Scientist: The target is a bacterial cupin domain-containing protein: MKTTFAALALSLAASAVLAPNMNDVSAGEVTFMPGAHSAWHTHPVGQYLVVTAGTGWYQEEGHVKQVMRTGDVVFAPAGVNHWHGAMKSTSVTHYAIQAVQDGSAVTWGELVSDEDFGR

The starting minibinder is: RRELTRERIELLRAAPSVPVADPNDFEGPFRQTPPDQVAVRRVELTPEQAAELQRLLREHHAQ

Structure prediction before any mutation:
């Protein structure tokens, strides 16, 4: 039974691997109002941010803040502390796509300082 | 190429989505922003779409 299952079924293996122990992925479209943003946080497997409207901030710990613009795709690496959201005067809408590992998709850290956000 | 390309982004935009009444139910609390300053719509993925996105996330992580 298993022997015929192998290679070509890899894309279909998602269907065959619908067994209860398969890791989840969640995707949402998130809109931050002007001035709104996340705290610092990490993801166990990482996160894609796909900006579909507006302009926002993205920052990894130890790095300068980056602008996320409509059309950008940002990857937040696993275990890297980061935050993202709107700018002071503009909203941002982006997809957030992350995997759940061992029951966790995110670990929340410190609040973002006024200096880092620029308020 | 096959990573999170524009084609795959367009499929996400076409997929059904539903509003999340409490944004903190999506990823957990955003911690910095009150819930009324953020809106979330959950994208309803097929099992095939979810598996593909999981594979892409894990491959990117492994690099």

Colleague: Every structure and binding effect here is inferred by computation, not observed.

Scientist: What comes of changing binder Phe26 to Ile, Phe30 to Tyr and Val40 to Ile?

Colleague: Phe26 lies against target Ala27 and Gly28, Phe30 against target Phe32 and Trp108, and Val40 against target Val30. The design scores below the start, which remains the incumbent. Ile40 keeps its contact, but Ile26 has no steady partner, and Tyr30 loses a backbone hydrogen bond to target Ala39. Either loss could matter.

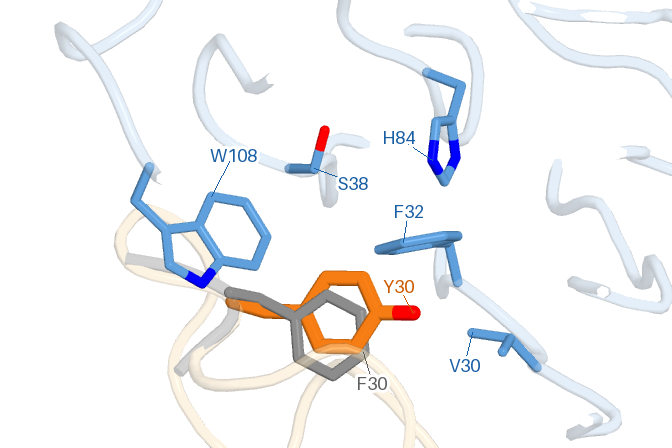
Phe30 to Tyr near target Phe32, Ser38 and Trp108, with the old side chain gray, the new orange and target residues blue. In every panel, a dashed line is a polar contact in that particular model; some don't hold up in repeat predictions, and the text doesn't count them.

Scientist: And Val43 to Ile, Leu45 to Ala and Leu56 to Met?

Colleague: Val43 and Leu45 meet target Ala27, while Leu56 grazes target Tyr48. The result is about level, so the incumbent stays. Ile43 preserves valine's contacts, Ala45 meets target Met22, and Met56 engages Tyr48 more fully, without evident net benefit.

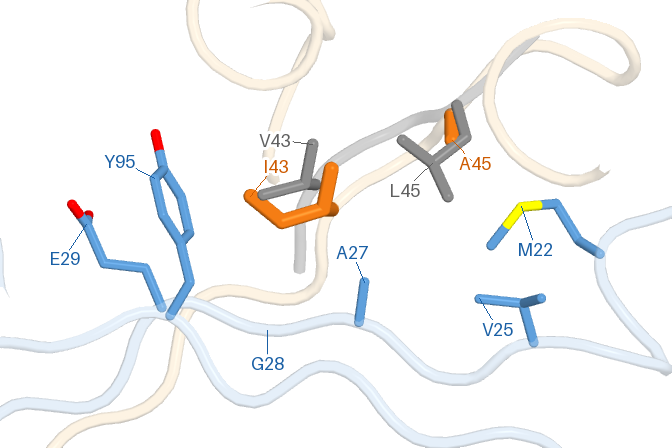
Val43 to Ile and Leu45 to Ala near target Met22, Ala27 and Tyr95.

Scientist: What about Arg31 to Pro, Gln54 to Glu and His60 to Tyr?

Colleague: Arg31 touches target Trp108, Gln54 touches target Asn23 and Val25, and His60 hydrogen-bonds to target Tyr48 and contacts Phe75. Together the replacements are computed to be neutral and are dropped. Pro31 and Glu54 retain those neighbors, while Tyr60 keeps only Phe75, suggesting that histidine's hydrogen bond is dispensable.

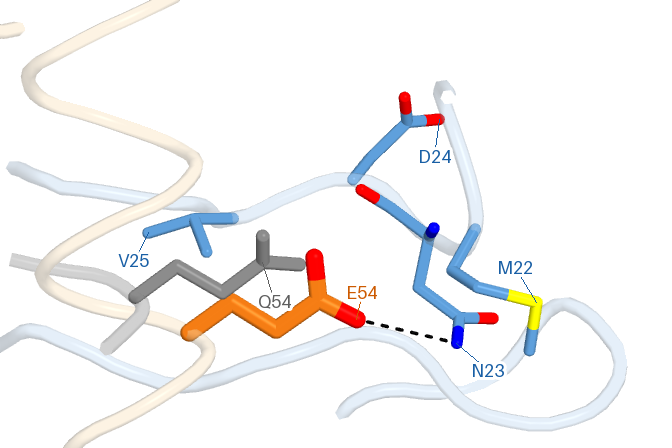
Gln54 to Glu beside target Asn23 and Val25.

Scientist: How does binder Ala39 to Gly fare?

Colleague: The alanine pairs backbone to backbone with target Thr31. The design roughly ties the incumbent, which stays. Glycine makes the same bond, so the methyl group seems unnecessary.

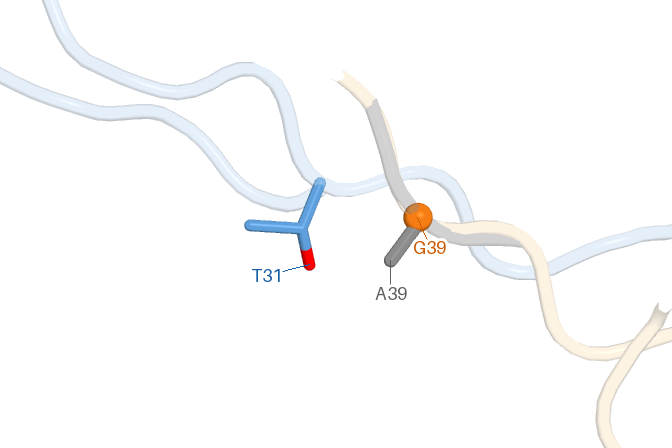
Ala39 to Gly opposite target Thr31.

Scientist: Take Gln32 to Thr, Gln54 to Tyr and Arg58 to Leu.

Colleague: Gln32 nestles among target His37, Ala39, Leu111 and Val112. On the binder's second helix, Gln54 meets target Asn23 and Val25, and Arg58 meets target Val45. The outcome is essentially unchanged, and nothing is kept. Tyr54 gains a hydrogen bond to Asn23, perhaps offsetting losses at Thr32, which touches only target Ala36, and Leu58, which scarcely reaches Val45.

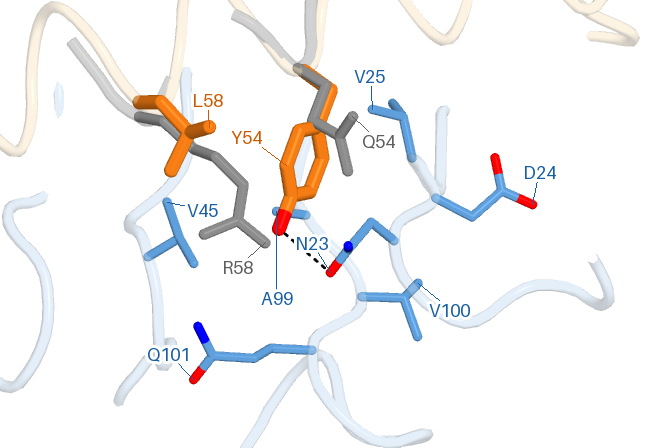
Gln54 to Tyr and Arg58 to Leu near target Asn23, Val25 and Val45.

Scientist: What does Thr33 to Arg do?

Colleague: This loop threonine touches target Ala36 and hydrogen-bonds to the backbone of target His37. The replacement is computed to be neutral and is left behind. Arginine loses both contacts and approaches the similarly charged target Arg119, so the contacts don't explain the tolerance.

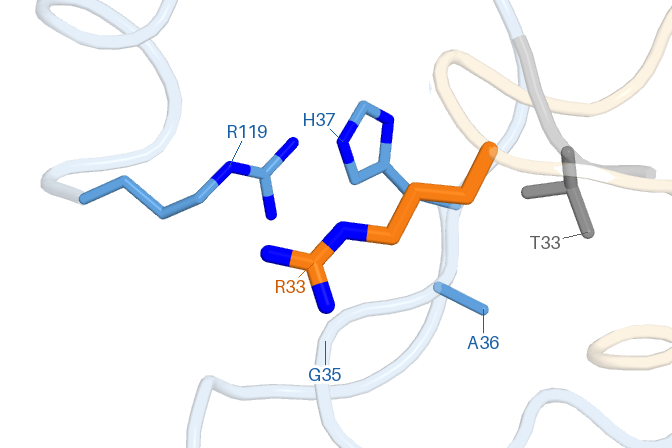
Thr33 to Arg near target Ala36, His37 and Arg119.

Scientist: And binder Ala39 to Arg?

Colleague: Again, alanine offers a backbone bond to target Thr31. The design scores alongside the incumbent without displacing it. Arginine keeps the bond and adds contact with target Met33. As with glycine, the backbone appears to be what counts.

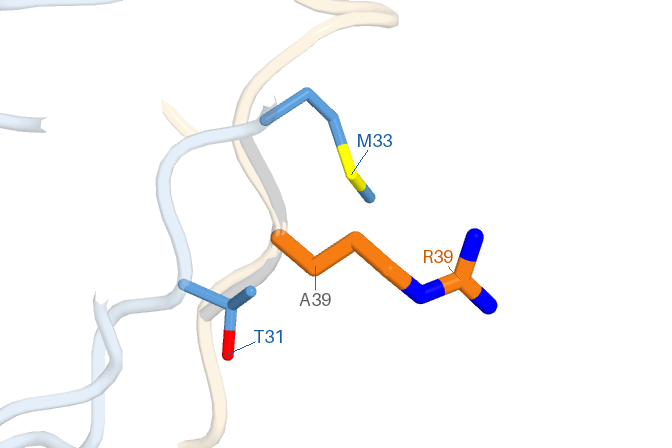
Ala39 to Arg beside target Thr31 and Met33.

Scientist: How about Val38 to Phe, Val40 to His and His60 to Tyr?

Colleague: These strand valines rest on target Phe32 and Val30 respectively, and His60 on target Tyr48 and Phe75. The combination is computed to be unfavorable and is discarded. Both strand positions keep their partners, Tyr60 moves to target Val73, and binder Phe26 loses its packing. Polar histidine may suit hydrophobic Val30 poorly, but its effect isn't isolated.

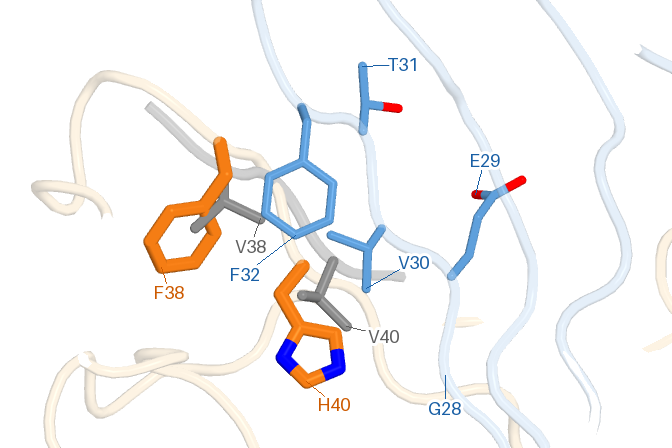
Val38 to Phe and Val40 to His near target Val30 and Phe32.

Scientist: What happens with Gln32 to Tyr?

Colleague: Besides packing between target loops, Gln32 hydrogen-bonds to the backbone of target Val112. The design comes out about even, leaving the incumbent in place. Tyrosine trades those contacts for target Phe32, so aromatic packing may compensate.

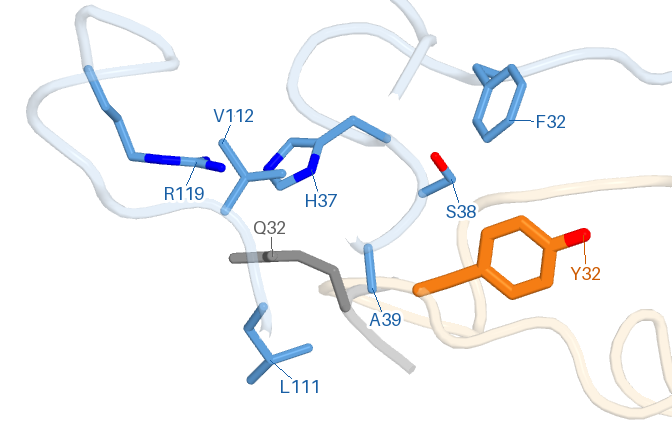
Gln32 to Tyr near target Phe32, His37 and Val112.

Scientist: And His60 to Trp?

Colleague: His60, on the second helix, touches target Tyr48 and Phe75 and hydrogen-bonds to the former. This design scores above the start and becomes the incumbent. Tryptophan gives up that bond but spans target Tyr48, Val73 and Phe75. Its larger ring system probably covers this hydrophobic patch better than histidine or tyrosine, which reaches only Phe75 or Val73.

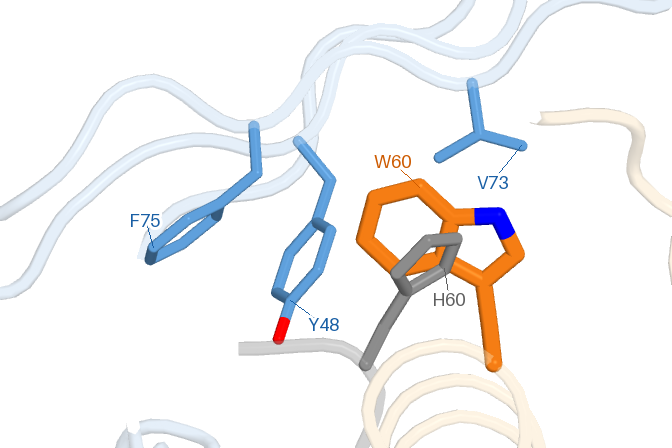
His60 to Trp near target Tyr48, Val73 and Phe75, with the old binder laid onto the new pose.

Scientist: With Trp60 in place, what of Glu3 to Ala, Leu12 to Phe and Glu27 to Lys?

Colleague: Glu3 skims target Gly71 and Val73, Leu12 rests on target Tyr95 and Ile97, and Glu27 hydrogen-bonds to target Gln47 and Gln98. The design scores below the incumbent and is dropped. Ala3 has no lasting contact, Phe12 only brushes Tyr95, and Lys27 bonds to target His84 instead. Poorer helix packing or the charge reversal could be responsible.

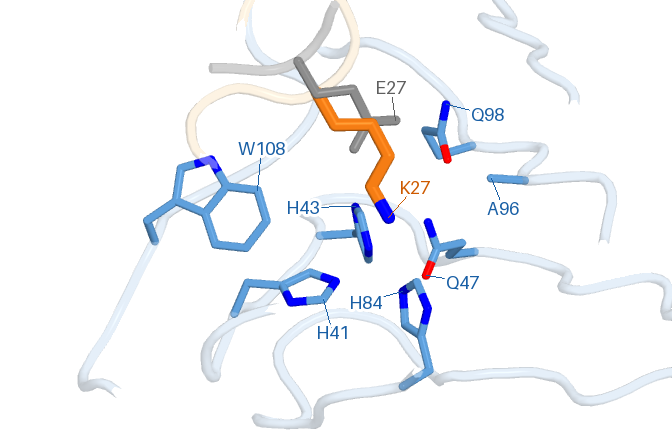
Glu27 to Lys near target Gln47, His84 and Gln98.

Scientist: Consider Leu12 to Ile, Arg13 to His and Glu27 to Arg.

Colleague: Leu12 and Glu27 start with those same partners, and Arg13 grazes target Tyr95. The set is computed to be unfavorable, so the incumbent holds. His13 hydrogen-bonds to Tyr95, but Ile12 loses target Ile97 and Arg27 leaves both glutamines. Leucine and glutamate again change together, so their effects can't be separated.

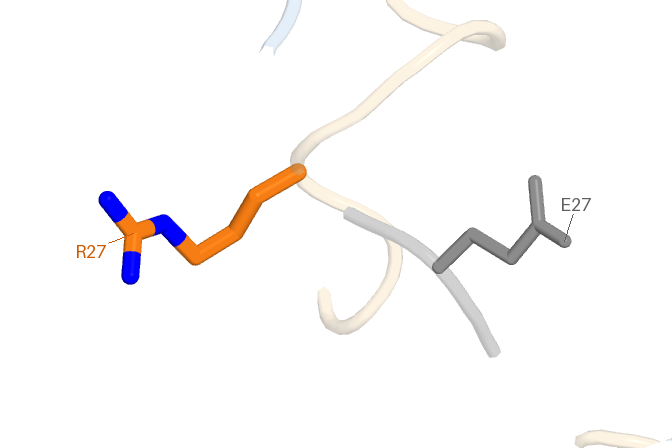
Glu27 to Arg, with the old binder laid onto the new pose and no target residue near enough to draw.

Scientist: What about Thr5 to Val?

Colleague: Thr5, on the first helix, has no consistent target contact. The design scores below the incumbent and is set aside. Valine reaches target Tyr48 and Val73, but the pose shifts, and the binder's loop loses hydrogen bonds to target Gln47 and Trp108. A local hydrophobic gain seems to disturb the wider fit.

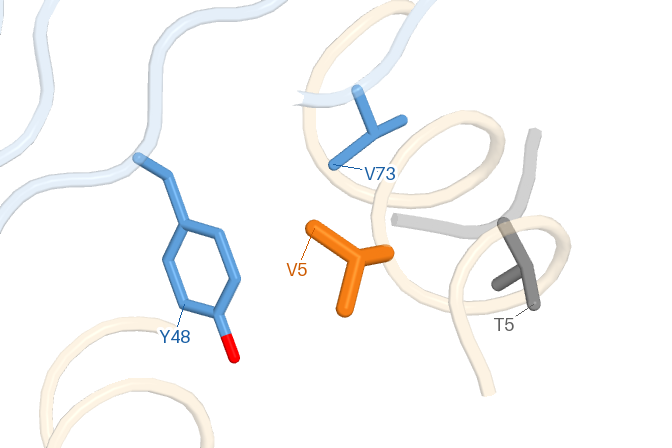
Thr5 to Val near target Tyr48 and Val73, with the old binder laid onto the new pose.

Scientist: And Arg8 to Ile, Asn24 to Pro and Gln37 to Arg?

Colleague: Only Gln37 has a steady partner, target Met33, through packing and backbone pairing. The trio is computed to be favorable and joins Trp60 in the incumbent. Arg37 keeps those contacts and adds a hydrogen bond to the backbone of target Pro34. Ile8 lightly meets target Val50 and Ile97, while Pro24, without a stable contact, might stiffen its loop. Any of them could contribute.

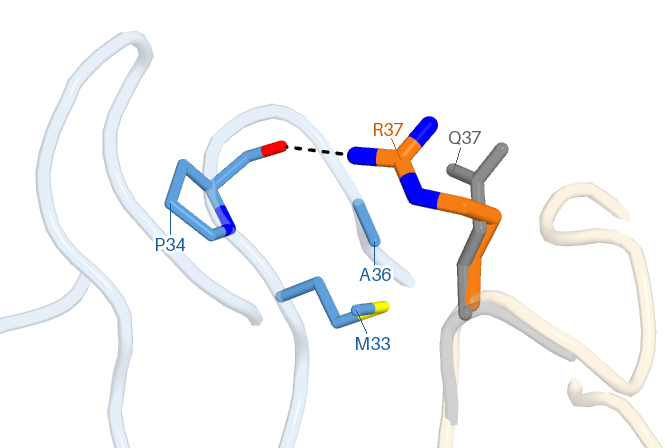
Gln37 to Arg beside target Met33 and Pro34.

Scientist: From there, how do Asp25 to Glu, Ala50 to Leu and Leu53 to Lys fare?

Colleague: Asp25 brushes target Val106 and Trp108, Ala50 grazes target Val25, and Leu53 sits against target Ile97. The design scores far below the incumbent and is discarded. Glu25 hydrogen-bonds to target Ser26, Leu50 takes up Val25 as binder Gln54 loses it, and Lys53 still meets Ile97. Placing a charge against that hydrophobic residue is a plausible cost, though not an isolated one.

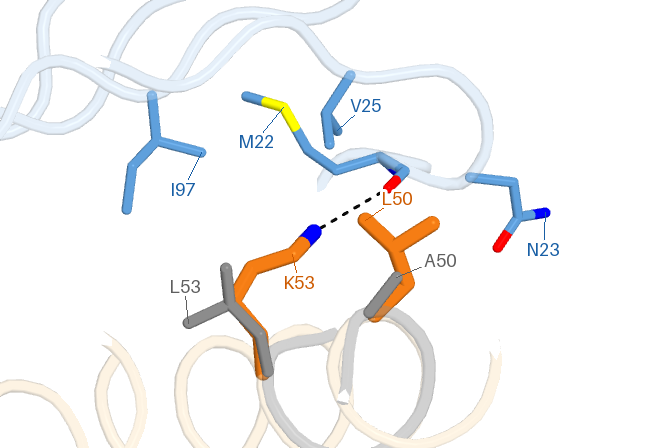
Leu53 to Lys and Ala50 to Leu near target Val25 and Ile97.

Scientist: What comes of Arg13 to Lys, Gln32 to Ser and Leu57 to Ala?

Colleague: Arg13 skims target Thr52 and Tyr95, Gln32 bridges the target loops carrying His37 and Val112, and Leu57 contacts target Tyr48 and Ile97. These replacements are computed to be unfavorable and aren't kept. Lys13 stays peripheral, Ser32 holds only His37, and Ala57 loses Ile97. Since other designs tolerate replacing Gln32, the shortened side chain at 57 is a reasonable suspect.

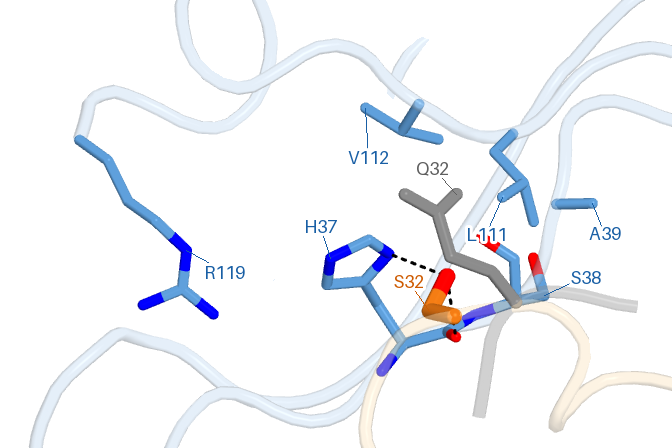
Gln32 to Ser near target His37, Leu111 and Val112.

Scientist: Which design is best overall?

Colleague: The one carrying Arg8 to Ile, Asn24 to Pro, Gln37 to Arg and His60 to Trp. It scores far above the start, with a confidently predicted interface: RRELTREIIELLRAAPSVPVADPPDFEGPFRQTPPDRVAVRRVELTPEQAAELQRLLREWHAQ

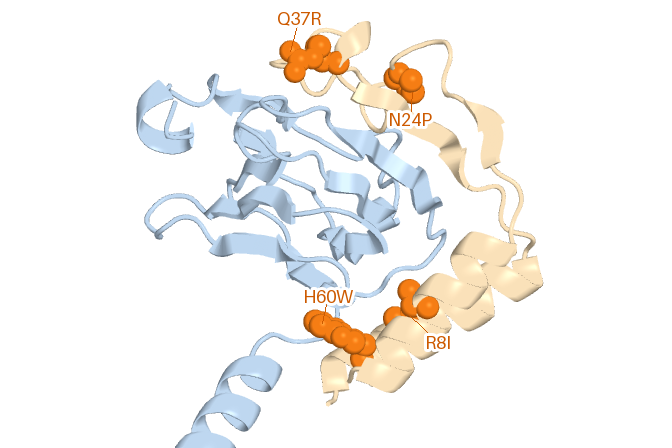
The final complex, with the target pale blue, the binder pale orange and side chains differing from the start as orange spheres.

Scientist: So what does this target want from a binder?

Colleague: The predictions favor backbone pairing of binder positions 37, 39, 41 and 43 with target Met33, Thr31, Glu29 and Ala27. Side chains can vary at 39, while the best design keeps valines at 38, 40 and 43, and Phe30 against target Phe32 and Trp108.

They also favor hydrophobic cover from the helices: Leu12 on target Tyr95, Leu53 and Leu57 on target Ile97, and, most clearly, tryptophan at 60 over target Tyr48 and Val73. Binder Ile8, Pro24 and Arg37 are supported only as a group.

The predictions argue against valine at binder position 5 and, less certainly because the replacements come in groups, against lysine at 53, alanine at 57, histidine at 40 and a positive charge at 27. An added contact appears worthwhile only when the wider fit holds.